User: A tryptophan flanked by methionines on a long helix marks this site on diphosphomevalonate decarboxylase from Piscirickettsia. How does an 85-residue minibinder sit against it?

Target: MFTDVFEKTLAESKEAQNWLAEATKEVFSLQQAMMADWAEWTRVNSVRSSSVKTVEEWVDLNLNSISELTQRSSKAMLDSVTMVSTFAAKHPFYQAKGREEKISKKKTS

Starting binder: STAEEIARYLRELEEKFERLYVLFQIEMQLQGAGRHDAADRVFEEAQRVLMEIAKIIAILIRLAVQLAMELDEERRRGGGRRRRQ

Structure prediction before any mutation:
């Protein structure tokens, strides 16, 4: 009895540690993807900026570059919130809760 | 409360994305103007803000799990249904 409880607690701790490592890895991956994406936006638009010759070209550059950056920012925010929801649902506690509800809770009360 | 902490960090996350947006606009303008040393310093600040964003996301993930655990514990103590209160 006592040994079984101890072993179950250790197994749950290992699952939580694995989940944390995976979540940390994915958060860093998201950070790197965001940095690369925004660095590419900067590179492309700084080159366009250095090539501008007219006021019209300057206006077009600013409108296009602002529109693109706004879209990237909105996507990055959405991806961040989605990651929170996705990994919270992957936590071992949440999945164990789902299994317990299937086993113990009936469709009809 | 956990829910209040989640709301606070979501607002901070939005503020950091707004700052990041401004920093990359400034960096682009400095690079286009040939001000490369200044642009590099702005890029370094943007990297710091992005690291802060990563930390906030990690905090939010843990708070979301914490909230789920708190709600499940309340359900178990209360029997999972409304009695009279």
């Amino acid at each position: 009895m006592f040994t079984d409880v101890f072993e179950k607690t250790l197994a749950e701790s290992k699952e939580a540690q694995n989940w944390l490592a995976e979540a940390t890895k994915e958060v860093f991956s998201l950070q790197q993807a965001m940095m690369a994406d925004w660095a590419e936006w900067t590179r492309v638009n700084s080159v366009r900026s250095s090539s501008v010759k007219t006021v019209e070209e300057w206006v077009d550059l600013n409108l296009n570059s602002i529109s693109e950056l706004t879209q990237r920012s909105s996507k990055a925010m959405l991806d961040s919130v989605t990651m929170v929801s996705t990994f919270a649902a992957k936590h071992p506690f949440y999945q164990a809760k789902g299994r317990e509800e299937k086993i113990s809770k009936k469709k009809t009360s | 409360s956990t829910a209040e902490e989640i709301a606070r960090y979501l607002r901070e996350l939005e503020e950091k994305f707004e700052r990041l947006y401004v920093l990359f606009q400034i960096e682009m303008q400095l690079q286009g103007a040939g001000r490369h040393d200044a642009a590099d310093r702005v890029f370094e600040e943007a990297q710091r803000v992005l690291m802060e964003i990563a930390k906030i996301i990690a905090i939010l993930i843990r708070l979301a799990v914490q909230l789920a655990m708190e709600l499940d514990e309340e359900r178990r103590r209360g029997g999972g249904r409304r009695r009279r209160q």

Reply: The binder's first helix lies across that tryptophan, target Trp38, while its second runs from target Met35 toward Trp19 and Phe93. All structures and binding effects here are computed, so experiments might show something different. Each step makes one swap in the template, meaning the best design so far.

User: What does p.Leu20Arg do in the first helix?

Reply: It is predicted to impair binding. Binder Leu20 rests against target Trp38, whereas the arginine cannot be placed reliably. A charged group probably suits this nonpolar spot poorly, and leucine stays.

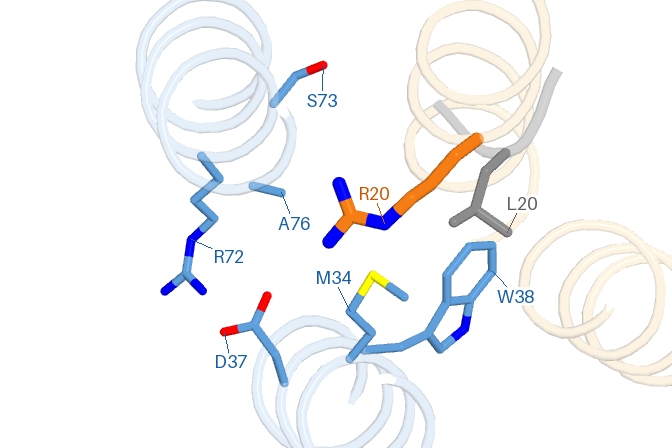
The p.Leu20Arg swap, old side chain gray and new orange, with target Met34, Trp38 and Ser73 in blue. Here and below, any dashes link polar atoms that lie close in one sampled model; the text goes by what most predictions agree on, which may be fewer bonds.

User: And p.Ile61Lys, in the second helix?

Reply: That brings a large predicted loss. Binder Ile61 nestles among target Trp19, Val84 and Phe87. Lysine's placement is uncertain, but burying a charge among those hydrophobic groups is likely costly.

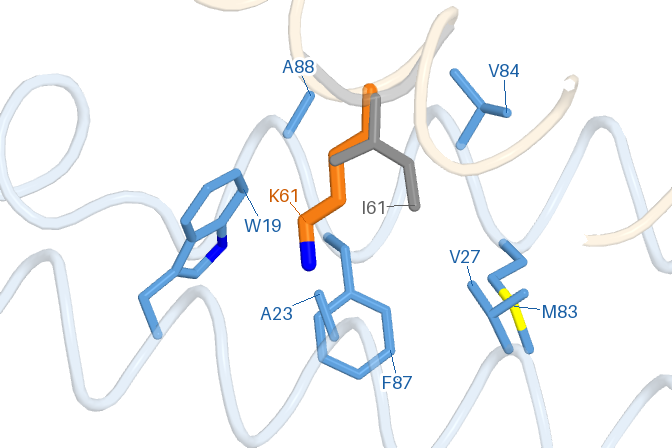
The p.Ile61Lys variant laid onto the template's pose, near target Trp19, Val84 and Phe87.

User: What about p.Ala64Leu, one turn along?

Reply: The modelled interface is about as good as before. Binder Ala64 only grazes target Val84 and Ala88. Leucine packs against both, and binder Ile57 also reaches that valine, yet the added contact brings no evident benefit. The template keeps alanine.

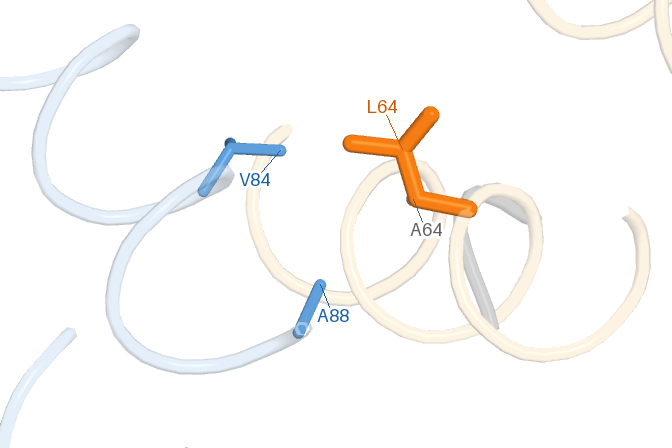
The p.Ala64Leu swap beside target Val84 and Ala88.

User: How does p.Gln25Tyr fare in the first helix?

Reply: The modelled interface improves, and this becomes the template. Binder Gln25 leans on target Leu69, while tyrosine hydrogen-bonds to target Asn62 and meets Ile66. Its rigid ring plausibly supplies packing surface while carrying the hydroxyl to a polar partner.

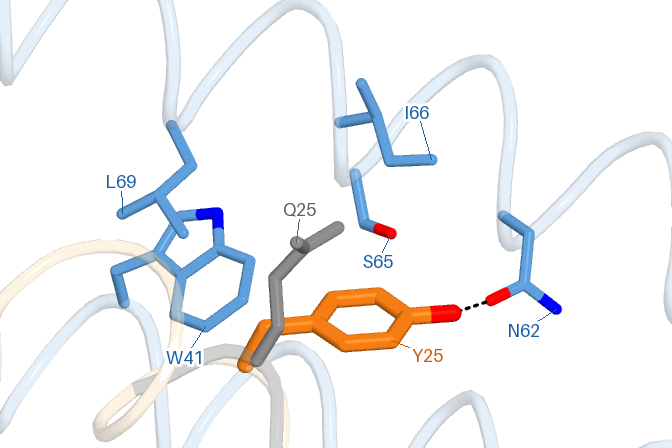
The p.Gln25Tyr swap with target Asn62, Ile66 and Leu69.

User: What happens with p.Ile61Arg?

Reply: Predicted binding is sharply impaired, so isoleucine stays. Arginine has no dependable position where isoleucine meets target Trp19, Val84 and Phe87. Together with lysine, it suggests that this patch rejects long, positively charged side chains.

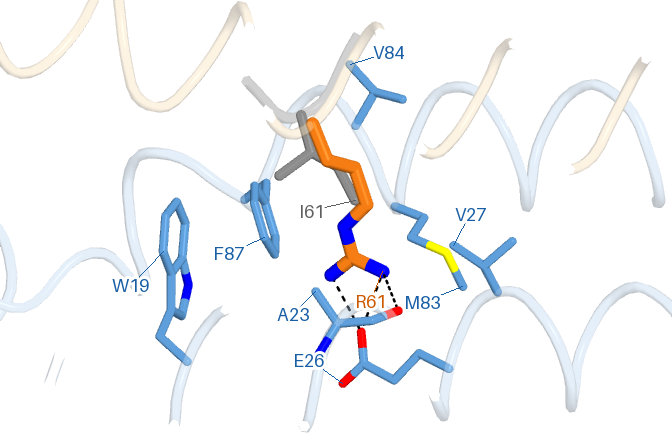
The p.Ile61Arg swap among target Trp19, Val84 and Phe87.

User: And p.Phe17Tyr, in the first helix?

Reply: Predicted binding holds level. Both rings contact target Met34, Ala76 and Met77, and tyrosine adds a hydrogen bond to target Ser80. Among other shifts, binder Tyr21 loses its bond to target Thr70 and binder Leu20 leaves target Trp38, perhaps offsetting the addition. Phenylalanine remains.

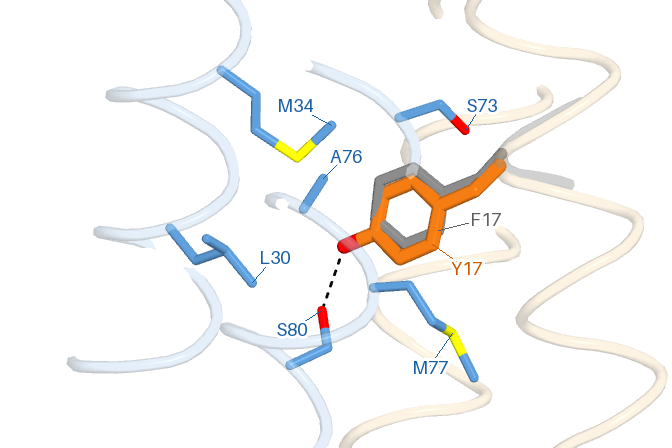
The p.Phe17Tyr swap near target Met34, Ala76, Met77 and Ser80.

User: What comes of p.Met51His, in the second helix?

Reply: There is no appreciable predicted change, and the template stands. Binder Met51 brushes target Gln31, and histidine hydrogen-bonds to it. That bond may only repay the cost of taking both groups away from water.

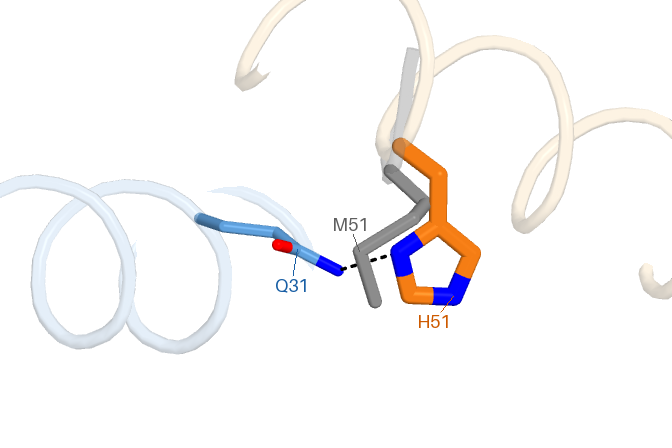
The p.Met51His swap beside target Gln31.

User: How about p.Phe17Gly?

Reply: The modelled interface deteriorates. Glycine gives up the ring's packing against target Met34, Ala76 and Met77, and may also loosen the helix. A distant salt bridge appears between binder Arg76 and target Glu100, apparently without compensating, so the ring is retained.

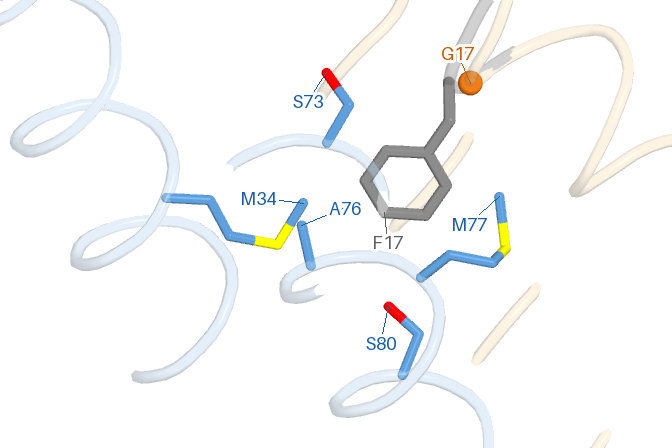
The p.Phe17Gly swap facing target Met34, Ala76 and Met77.

User: What does p.Arg75Ala do at the end of the second helix?

Reply: It leaves predicted binding much the same. Alanine removes a positive charge near target Lys97 and makes no lasting contact itself, while binder Asp72 settles against that lysine. Water may already screen the repulsion. Arginine stays.

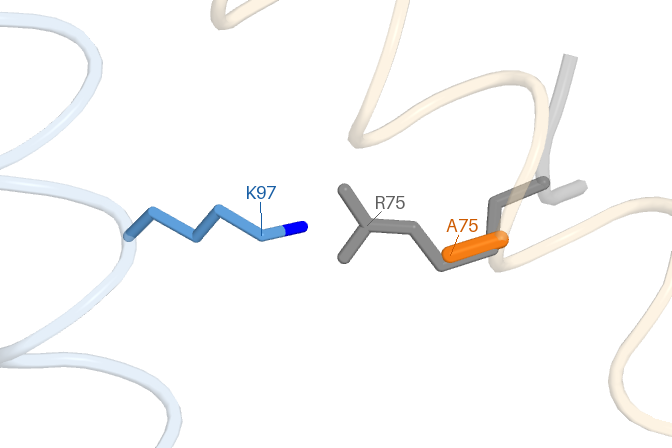
The p.Arg75Ala swap near target Lys97.

User: And p.Gly32His, late in the first helix?

Reply: This step is a predicted loss. Binder Gly32 skims target Ser46, Ser49 and Ser50, whereas histidine bonds to target Ser49 and touches Trp58. However, binder Tyr21 loses its bond to target Thr70, and binder Met28 and Leu50 part from target Ser46 and Gln31, respectively. The added bulk may nudge the binder out of position, and glycine is kept.

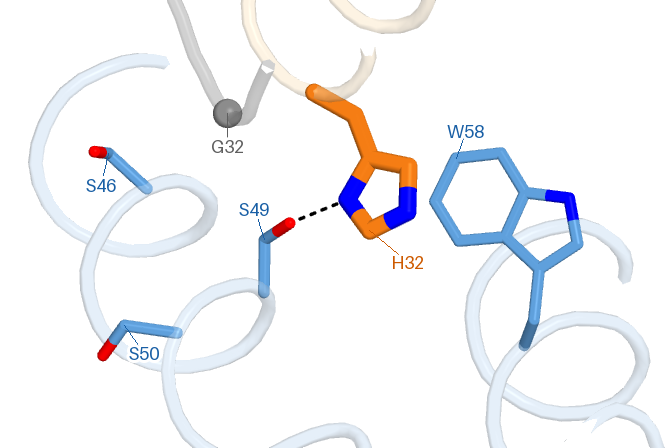
The p.Gly32His swap with target Ser46, Ser49, Ser50 and Trp58.

User: What follows from p.Ala58Leu, in the second helix?

Reply: It is predicted to improve binding and joins the template. Binder Ala58 has no consistent partner, but leucine reaches target Ala23 and Val27, seemingly covering unused nonpolar surface. Binder Met51 also picks up target Phe28.

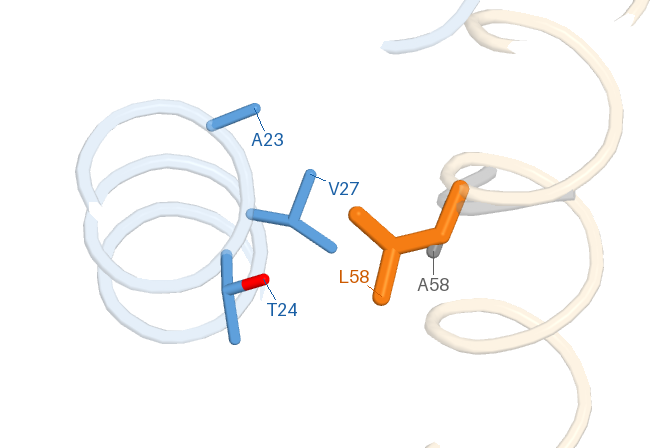
The p.Ala58Leu swap opposite target Ala23, Thr24 and Val27.

User: And p.Leu50Asn, two turns earlier?

Reply: A large predicted gain makes this the new template. Binder Leu50 lies against target Gln31, Met34 and Met35. Asparagine keeps the contact with target Met35 and hydrogen-bonds to Gln31, whose amide may prefer a polar neighbour.

The first helix also resettles: binder Leu20 gains both methionines and binder Tyr21 trades target Thr70 for Trp38, while binder Tyr25 leaves target Ile66. The benefit may therefore owe as much to repacking as to the new bond.

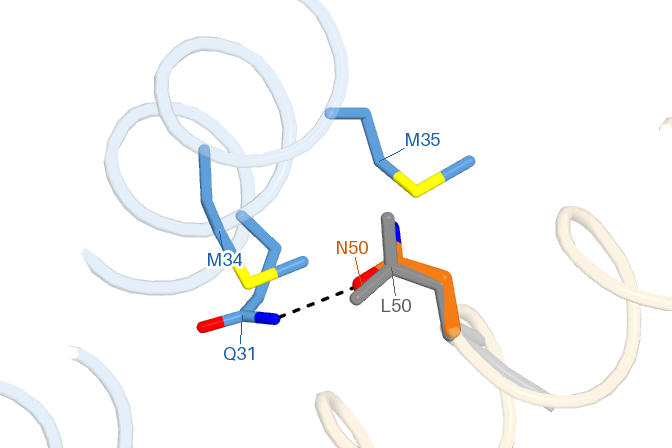
The p.Leu50Asn swap beside target Gln31, Met34 and Met35.

User: What if p.Leu58Ala now restores the alanine?

Reply: The modelled interface deteriorates, so leucine is carried forward. Its contacts with target Ala23, Thr24 and Val27 vanish, and neighbouring binder residues lose packing against target Phe28, Gln31 and Met35. The larger side chain appears to matter with binder Asn50 present too.

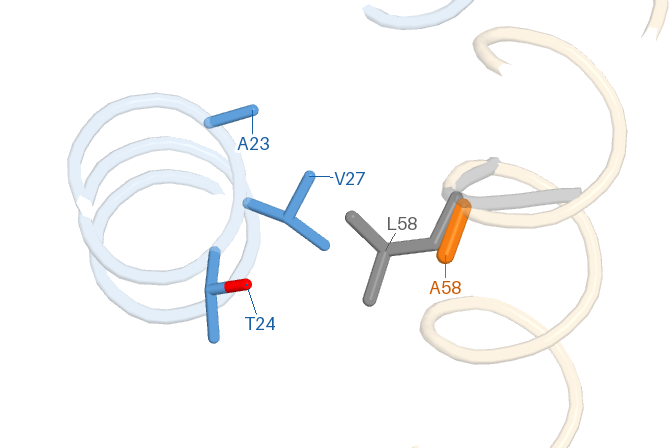
The p.Leu58Ala swap opposite target Ala23, Thr24 and Val27.

User: How does p.Leu10Ile do, early in the first helix?

Reply: The prediction hardly moves, and leucine remains. Binder Leu10 lightly touches target Met77 and Val81, while isoleucine sits more firmly against the methionine. This peripheral position seems to accept either shape.

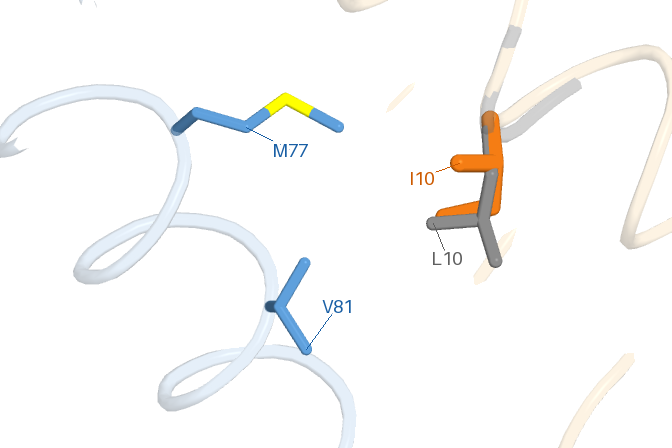
The p.Leu10Ile swap near target Met77 and Val81.

User: What about p.Phe24His, further along that helix?

Reply: It is predicted to impair binding severely and is set aside. Binder Phe24 spans target Met35, Trp38 and Ala39, but histidine holds only the tryptophan. Binder Leu20 also loses target Met34 and Met35, and binder Tyr21 loses target Trp38, although binder Asn50 adds packing against target Gln31. A smaller, more polar ring probably cannot support this hydrophobic cluster.

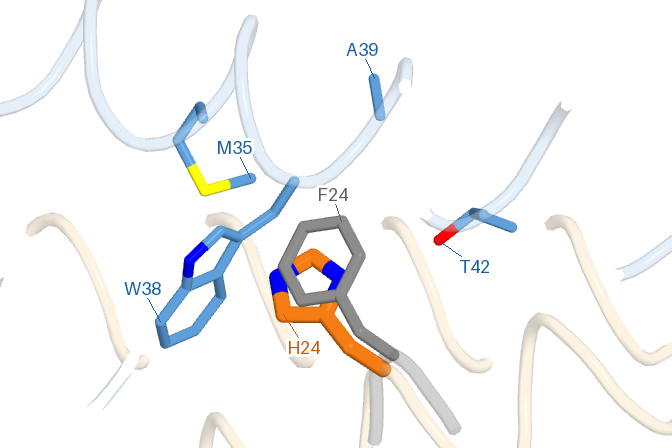
The p.Phe24His swap with target Met35, Trp38, Ala39 and Thr42.

User: And p.Phe17Tyr on the current template?

Reply: Again, predicted binding is essentially unchanged. Tyrosine preserves the packing against target Met34, Ala76 and Met77 and bonds to target Gln31 and Ser80, while binder Ile53 loses that glutamine. The ring seems to matter more than the hydroxyl, and phenylalanine stays.

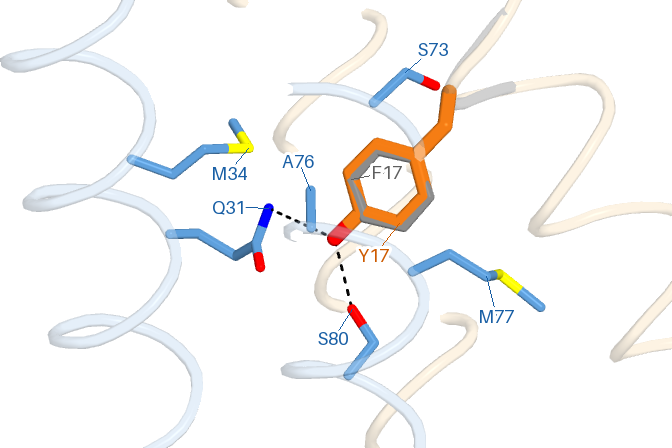
The p.Phe17Tyr swap near target Gln31, Met34, Met77 and Ser80.

User: Which design ranks highest overall?

Reply: The one carrying p.Gln25Tyr, p.Leu50Asn and p.Ala58Leu. Its interface is confidently modelled, and its predicted binding is far better than that of the starting design.

Final binder: STAEEIARYLRELEEKFERLYVLFYIEMQLQGAGRHDAADRVFEEAQRVNMEIAKIILILIRLAVQLAMELDEERRRGGGRRRRQ

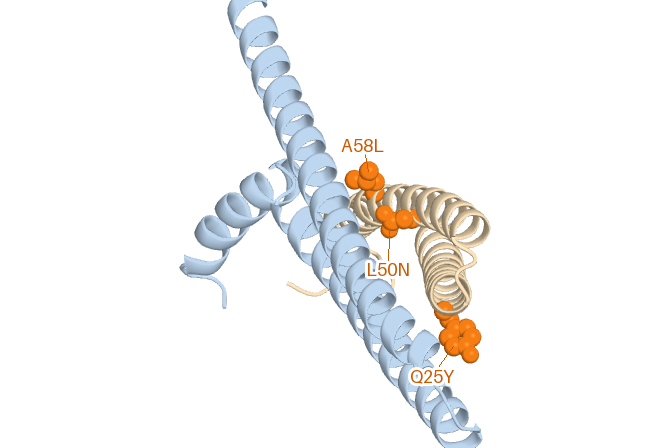
The whole complex, with the target pale blue, the binder pale orange and side chains that differ from the start as orange spheres.

User: So what does this target want from a binder?

Reply: The predictions favor a broad hydrophobic face with a few well-placed polar groups. On the binder's first helix, that means phenylalanine or tyrosine at 17 against target Met34 and Met77, leucine at 20 and phenylalanine at 24 around target Trp38, and tyrosine at 25 reaching target Asn62. On the second, it means asparagine at 50 paired with target Gln31, leucine at 58 over target Ala23 and Val27, and isoleucine at 61 beside target Trp19 and Phe87.

They disfavor positive charge at binder positions 20 and 61, histidine at 24 or 32, and cutting back the side chains at 17 or 58. The swaps at binder positions 10, 51, 64 and 75 make little predicted difference. An extra contact or hydrogen bond is best judged by what happens to the packing around it.